Changing a nanobody against a UspA domain-containing protein

The target was a UspA domain-containing protein from Burkholderiaceae: MPDHYNLLVYYDGSPESRSALLRVSRLAYALSATVHVLSLVDLGWAIGSSLGNLSDVACLQIEGAVKQTLQEALDHLSESGTVARGYVAAGSVVDNMARYAGLLNADLLVLGHRNPRGMARWWGQPSNHAELVKRAAGRAVITVPLD

The starting binder was this nanobody, numbered sequentially along its chain: DVQLVESGGGLVQAGGSLRLSCAASGFTSDNYWEYWGRQAPGKGREWVSGINNERGNTAYASSVKGRFTISRDNAKNTLYLQMNNLKPEDTALYYCVKEELRRENGVYWGQDREYWGQGTQVTVSS

Predicted complex (target, then binder):
């Protein structure tokens, strides 16, 4: 048996990820687990279409906003007495969750899920959850619905 | 004055192998993760493989898993990437990255403390 559990949760400040974070806090308490919070910065179009200086400024602002969002999650977990660490990476949710799951030897992977209402067609897409399960390498994947 | 120097690149036929090395100097901490990235012409940077120095855990991009192996020689402070069964799509500038984990206000931050080498070119001919 492991000497303690590691939970890896994706967090972007969305309502579904905030709901996931609350559930993760309760699970971490029950399991005496460390929580690893992963946030992503999407620099794809900023890098690919940039005019040098504008691209540099936009990248720094995006990175700063993501770090602030991550800090909110870590502050919440700290106030709940949860041992937590934060990570910022670039790229897709599935790739980075799989990468960090391996590097952290995570036991559980947690995503939020939003049932579609109206216009957010690619948000919380079931394909992210399904693709992560394929790459979880035997780790449990927990989906936390917003409902 | 942190330095990362990659070597071991070159021209190789498809199906061939190369071993890349990344020598590090000037680091004062053992709390870091190391990884290899690559950038093909006209494409964005791609994460290839990483190793968590604290525990030795490794991870690989799906495009290279089973063909590439990351390793480290602690005595030489050198990171390696063994690349087998190389394909033309592996053609890229390969660079090593050290990511120092810094604690700030009880929070660990990694991404904005990255150190990059100049890179070593790998060209795989069909």
């Amino acid at each position: 048996m492991p000497d303690h559990y590691n939970l890896l949760v994706y967090y972007d400040g969305s309502p579904e990820s905030r709901s996931a974070l609350l559930r993760v806090s309760r699970l971490a308490y029950a399991l005496s687990a460390t929580v690893h919070v992963l946030s992503l910065v999407d620099l794809g179009w900023a890098i690919g279409s940039s005019l040098g200086n504008l691209s540099d400024v936009a990248c720094l602002q995006i990175e700063g906003a993501v770090k602030q969002t991550l800090q909110e999650a870590l502050d919440h977990l700290s106030e709940s007495g949860t041992v937590a660490r934060g990570y910022v990476a670039a790229g897709s949710v599935v790739d980075n969750m799989a990468r960090y799951a391996g590097l952290l030897n995570a036991d559980l992977l947690v995503l939020g899920h939003r049932n579609p209402r109206g216009m957010a067609r690619w948000w919380g897409q079931p394909s992210n959850h399904a693709e992560l399960v394929k790459r979880a390498a035997g780790r449990a994947v927990i989906t936390v619905p917003l409902d | 004055d942190v330095q990362l120097v990659e070597s071991g690149g070159g021209l190789v036929q498809a199906g061939g192998s190369l071993r890349l090395s990344c020598a590090a100097s000037g680091f004062t901490s053992d709390n870091y993760w190391e990884y290899w990235g690559r950038q093909a012409p006209g494409k964005g940077r791609e994460w290839v493989s990483g190793i968590n120095n604290e525990r030795g855990n490794t991870a690989y991009a799906s495009s290279v898993k089973g063909r590439f192996t990351i390793s480290r020689d602690n005595a030489k402070n050198t990171l390696y990437l063994q690349m087998n069964n190389l394909k033309p799509e592996d053609t890229a500038l390969y660079y090593c990255v050290k990511e120092e984990l810094r604690r700030e206000n009880g929070v660990y931050w990694g991404q904005d403390r990255e150190y990059w080498g100049q890179g070593t070119q790998v060209t795989v001919s069909s």

All structures and binding effects here were computed predictions, presumably reasonable guesses, and none was measured.

Round 1. With the binder changed from A to L at position 59, E to K at 99 and W to L at 109, predicted affinity fell far below that of the starting design, our first reference. In CDR2, A59 had rested on target R99 and L103. In CDR3, E99 had grazed target Y100, and W109 had covered target K67 and L70. The variant could not be placed reliably, so the cause remained open.

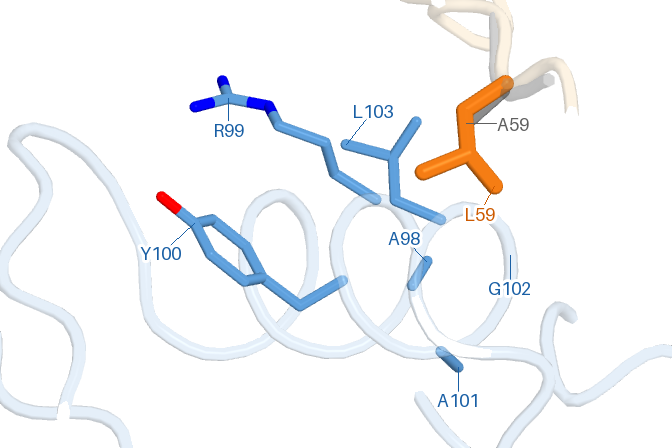
A to L at position 59, overlaid on the earlier pose near target R99 and L103, with the old side chain gray, the new one orange and target residues blue. Throughout, dashed lines are the polar contacts of just the one model drawn; the description keeps to bonds found in a majority of the models.

Round 2. Checked in silico, D to E at position 112 looked like a wash, and the reference stayed. This CDR3 aspartate had formed a salt bridge with target K67 while sitting near the like-charged E63. The longer glutamate made no lasting contact, so perhaps an attraction and a repulsion disappeared together.

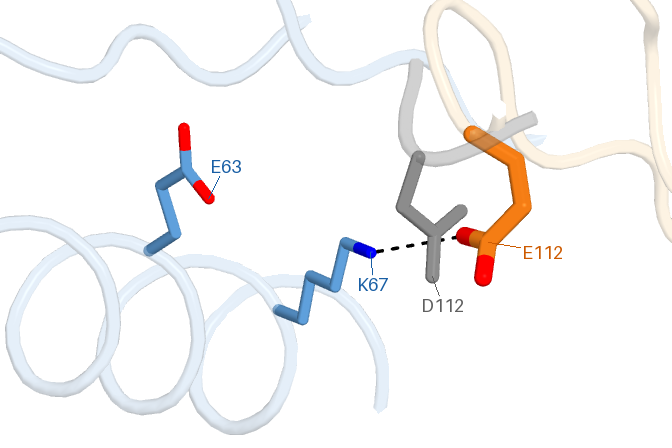
D to E at position 112, with target E63 and K67.

Round 3. Changing A to T at position 59 and Y to W at 108 was predicted to be unfavorable for binding, and we kept the reference. Both side chains grew, one against target R99 and L103, the other in CDR3 against target R85. Crowding was possible, but no dependable pose emerged to show it.

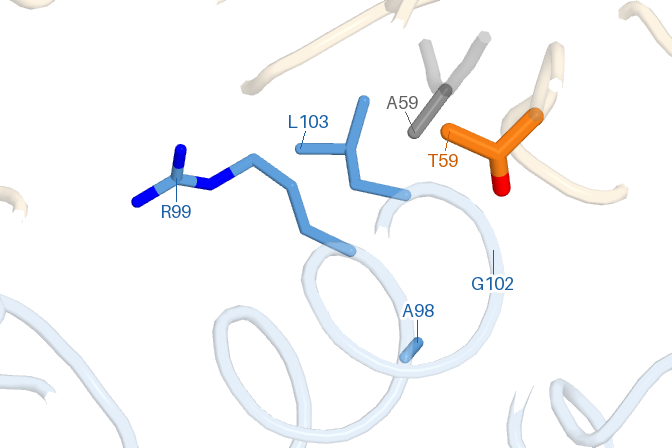
A to T at position 59, with target R99, G102 and L103.

Round 4. Next came W to M at position 33 and V to L at 107. Predicted affinity worsened greatly, and the pair was dropped. W33, in CDR1, had spread across target Y87, Y100, L103 and L104, while V107, in CDR3, had touched target L74. Flexible methionine may have replaced the broad ring poorly, but the pose was uncertain and neither change was tested alone.

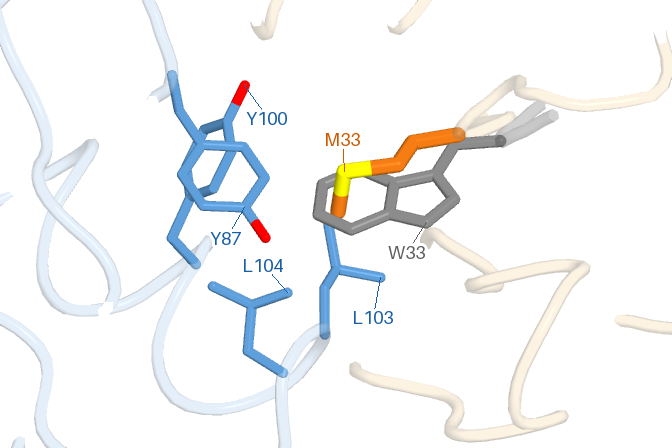
W to M at position 33, with target Y87, Y100, L103 and L104.

Round 5. Given G to F at position 50, N to H at 57 and Y to H at 108, affinity was expected to drop steeply, so the reference stood. In CDR2, G50 had brushed target L103 and N57 had hydrogen-bonded to its backbone; Y108 had leaned on target R85. Larger rings might have crowded L103, though no trustworthy pose supported that guess.

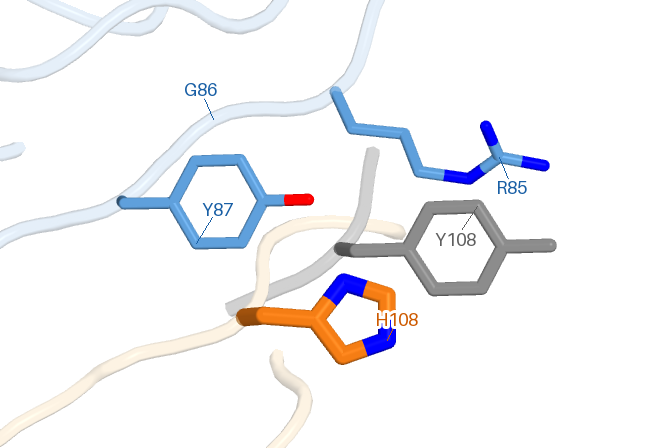
Y to H at position 108, with target R85, G86 and Y87.

Round 6. We modelled E to Y at position 54, A to T at 59 and Y to F at 108, and the result looked like a major downgrade, which we discarded. Tyrosine removed the charge behind a salt bridge from CDR2 to target R85. The other changes altered side chains lying against target R85, R99 and L103. With no convincing pose, their effects could not be separated.

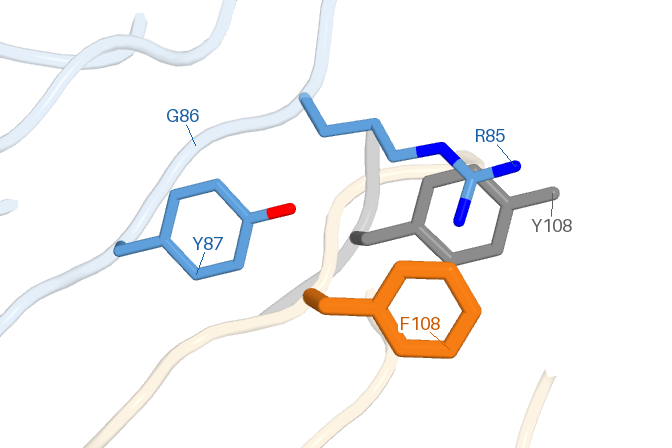
Y to F at position 108, with target R85, G86 and Y87.

Round 7. Changing G to D at position 106 and Q to Y at 111, both in CDR3, was predicted to favor binding, and this became the reference. Position 106, previously without a stable contact, made a backbone hydrogen bond with target G86. Q111 had touched target V88 and bonded to its backbone; Y111 lay against V41, L43, V88, A89 and A90 and hydrogen-bonded to E63. A ring with a polar tip plausibly suited that greasy patch with its acidic edge. Binder E99 and E104 also gained salt bridges to target R99 and K67, so the credit could not be assigned.

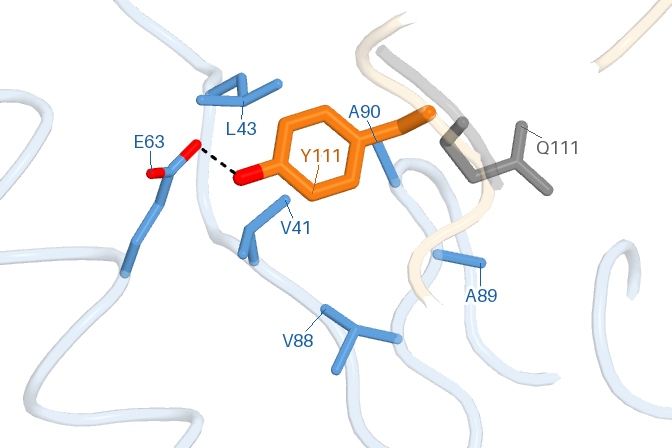
Q to Y at position 111, with the old binder laid onto the new pose beside target V41, L43, E63 and V88.

Round 8. We then entered V to I at position 107 and Y to S at 111. Computed affinity worsened, and the reference held. Isoleucine extended the contact at 107 from target L70 to L74 as well. Serine, however, only skimmed target A90, giving up the tyrosine's packing and its bond to E63, which seemed the likelier cause.

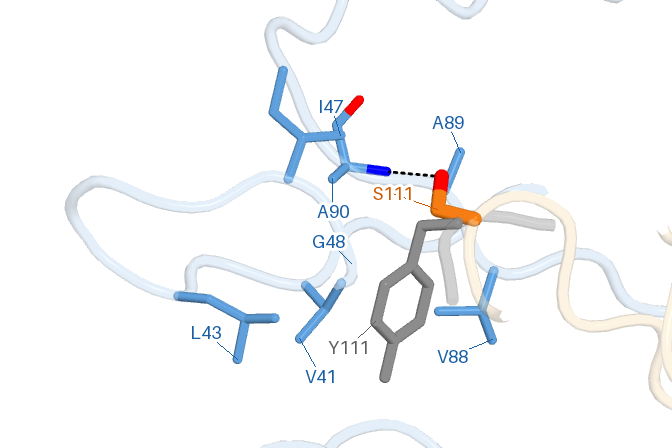
Y to S at position 111, with target V41, L43, V88 and A90.

Round 9. With D to R at position 106, V to I at 107 and W to F at 109, affinity was predicted to rise, and all three entered the reference. R106 kept the backbone bond to target G86 and reached a target helix, lying against L74, bonding to its backbone and forming a salt bridge with D75. I107 again spanned target L70 and L74, while F109 kept the tryptophan's contacts with target E63, K67 and V88. A long, positive side chain seemed a good match for D75, although no change was isolated.

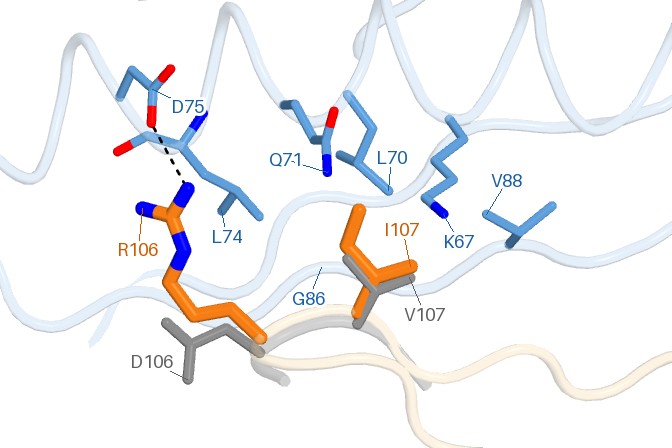
D to R at position 106 and V to I at 107, with target L70, L74, D75 and G86.

Round 10. In silico, N to T at position 52 looked like a severe downgrade, and it was not kept. This CDR2 asparagine had hydrogen-bonded to the backbone of target L103. Threonine still touched L103 but lost the bond, and binder A59 lost its contact with L103 too. The shorter, branched side chain probably could not reach the backbone as the amide had.

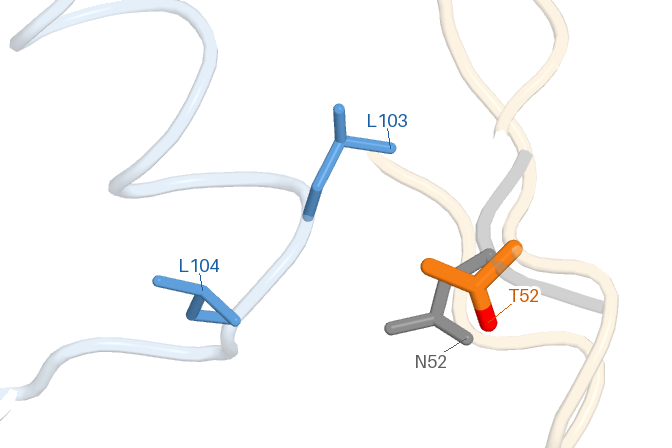
N to T at position 52, with target L103 and L104.

Round 11. Changing I to T at position 107, Y to S at 108 and G to T at 110 was computed to be strongly unfavorable, leaving the reference in place. I107 had packed against target L70 and L74, and Y108 against R85 and Y87. The backbones of Y108 and G110 had paired with the target strand running from G86 to V88. Smaller, polar residues at 107 and 108 may have stripped away useful packing, but no reliable pose was found.

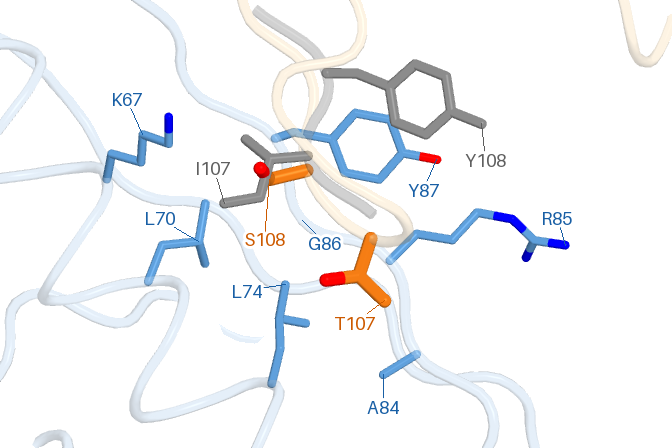
I to T at position 107 and Y to S at 108, overlaid on the earlier pose near target L70, L74, R85 and Y87.

Round 12. The changes were E to D at position 104, R to G at 106 and Y to T at 111. Predicted affinity worsened sharply, so none was retained. In CDR3, D104 preserved the salt bridge to target K67. G106 kept only the backbone bond to target G86, and T111 bonded to target E63 but lost V41, L43 and V88. The hydrogen bonds that survived apparently could not make up for the missing side chains.

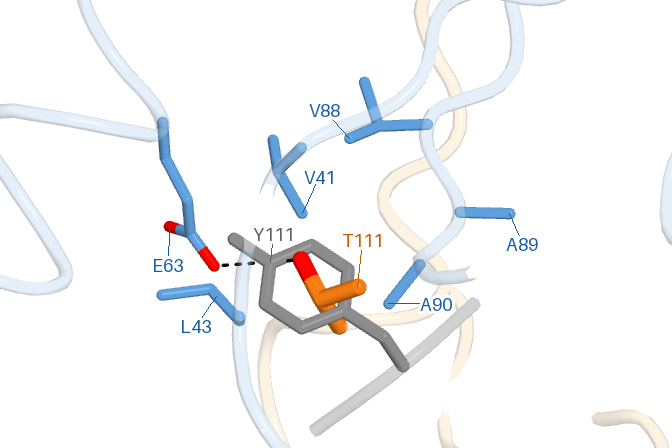
Y to T at position 111, with target V41, L43, E63 and A89.

Round 13. With R to A at position 55, R to S at 106 and Y to P at 108, affinity was expected to fall a long way, and the reference remained. R55, in CDR2, had made no persistent contact, whereas R106 had held target L74 and D75. Proline lacks a backbone NH, so it could have disrupted the pairing of 108 with target G86 and V88. The pose was too uncertain to confirm this.

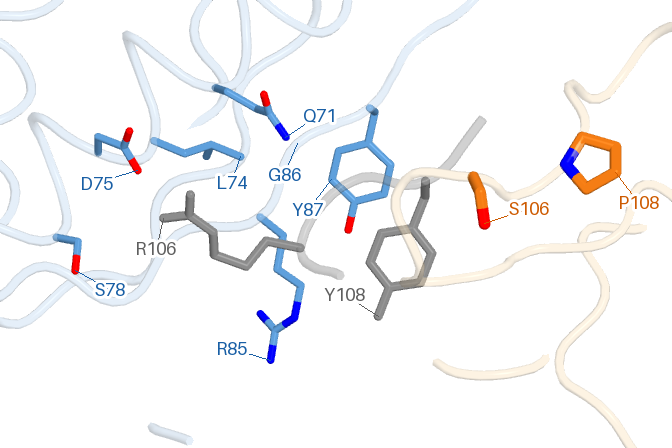
R to S at position 106 and Y to P at 108, overlaid on the earlier pose near target L74, D75, G86 and Y87.

Round 14. Modelled alone, G to L at position 110 looked like an upgrade and became the reference. Glycine had offered only backbone bonding to target V88. Leucine kept that and added packing against target Y87 and Y100. Filling the space beside those rings probably explained the gain, which came despite binder E99 losing its salt bridge to target R99.

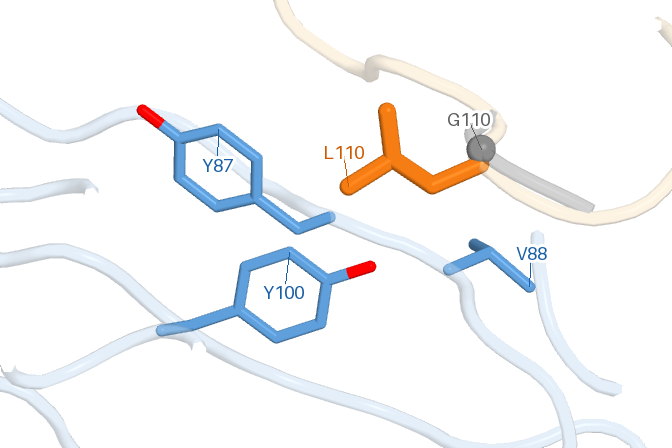
G to L at position 110, with target Y87, V88 and Y100.

Round 15. Changing I to F at position 107 was predicted to be unfavorable, and isoleucine stayed. The ring kept target L70 and L74 and added K67 and Q71, but binder R106 lost its hydrogen bond to the L74 backbone. The extra bulk may have nudged that neighbor aside, so touching more of the target did not help.

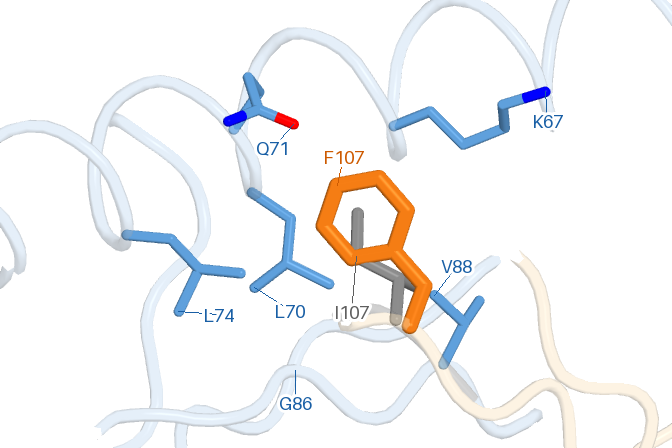
I to F at position 107, with target K67, L70, Q71 and L74.

Round 16. We next ran Y to T at position 111 by itself. Computed affinity worsened, and tyrosine stayed. Threonine still hydrogen-bonded to target E63 and touched V88 and A89, but no longer reached V41 or L43. This suggested that the ring's hydrophobic reach mattered beyond the hydrogen bond.

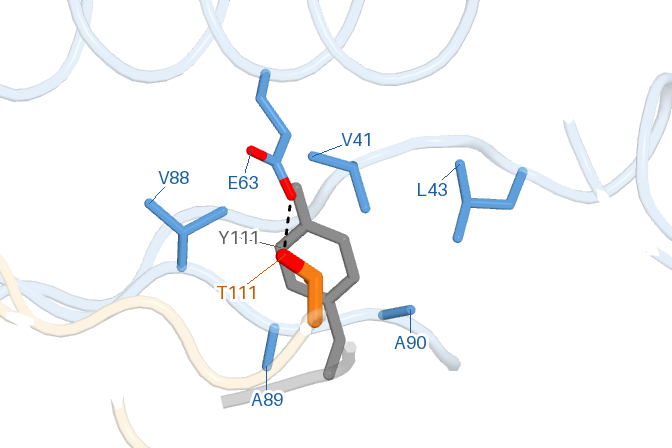
Y to T at position 111, with target V41, L43, E63 and V88.

Round 17. Given G to E at position 50, I to L at 107 and Y to F at 111, predicted affinity dropped steeply, and the reference was unchanged. The changes put a charge where glycine had brushed target L103, reshaped the side chain on target L70 and L74, and removed the hydroxyl that had bonded to target E63. Any could have hurt, and no credible pose distinguished them.

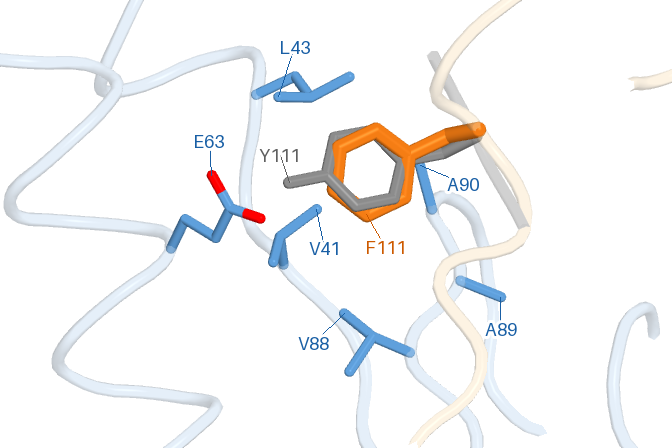
Y to F at position 111, with target V41, L43, E63 and V88.

Round 18. Checked computationally, T to R at position 58, R to H at 106 and Y to K at 111 looked like a large downgrade and were set aside. Position 58, in CDR2, had only glancing contact before and after. H106 kept the backbone bond to target G86 but lost L74 and D75. K111 gave up the tyrosine's contacts and sat near the like-charged target R99. The CDR3 losses seemed the likelier explanation.

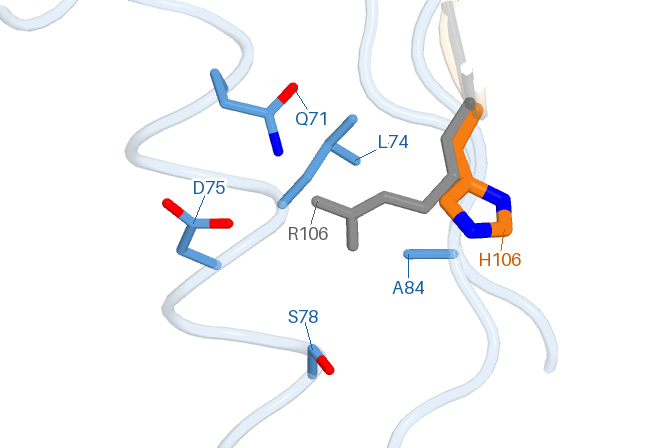
R to H at position 106, with target Q71, L74, D75 and S78.

The best design overall came from round 14, with a confidently modelled interface and far better predicted binding than the start. It carried G to R at position 106, V to I at 107, W to F at 109, G to L at 110 and Q to Y at 111: DVQLVESGGGLVQAGGSLRLSCAASGFTSDNYWEYWGRQAPGKGREWVSGINNERGNTAYASSVKGRFTISRDNAKNTLYLQMNNLKPEDTALYYCVKEELRRENRIYFLYDREYWGQGTQVTVSS

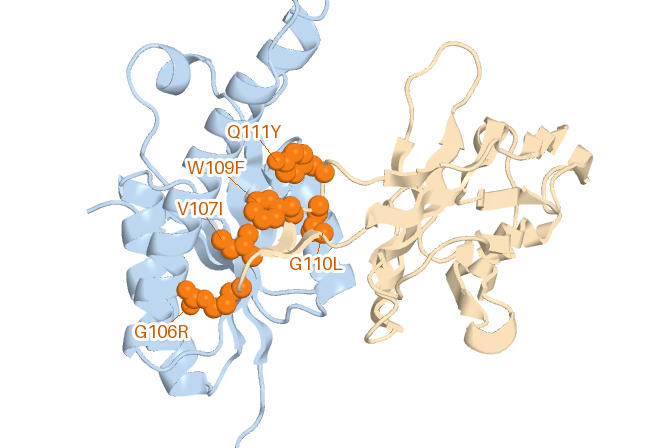
The whole final complex, with the target pale blue, the binder pale orange and the side chains that differ from the start as orange spheres.

So what did this target want? The predictions favored a CDR3 whose backbone paired with the target strand at G86 and V88, with side chains covering the surface on either side. That meant a long, positive arginine at binder position 106 for target L74 and D75, and a medium-sized hydrophobic isoleucine at 107 for L70 and L74. It meant aromatic rings at 108 and 109, leucine at 110 against target Y87 and Y100, and tyrosine at 111 reaching target V41, L43 and E63. Single changes supported the choices at 107, 110 and 111; the others were inferred from combined changes.

The predictions also favored preserving the grip around target L103, made by binder W33, a small A59, and the amides of N52 and N57, with N52 the only one tested alone. They argued against threonine at 52, phenylalanine at 107 and small polar residues at 111, and more tentatively against shortening 106 or putting proline at 108. Swapping one acid for the other at 112 made little predicted difference.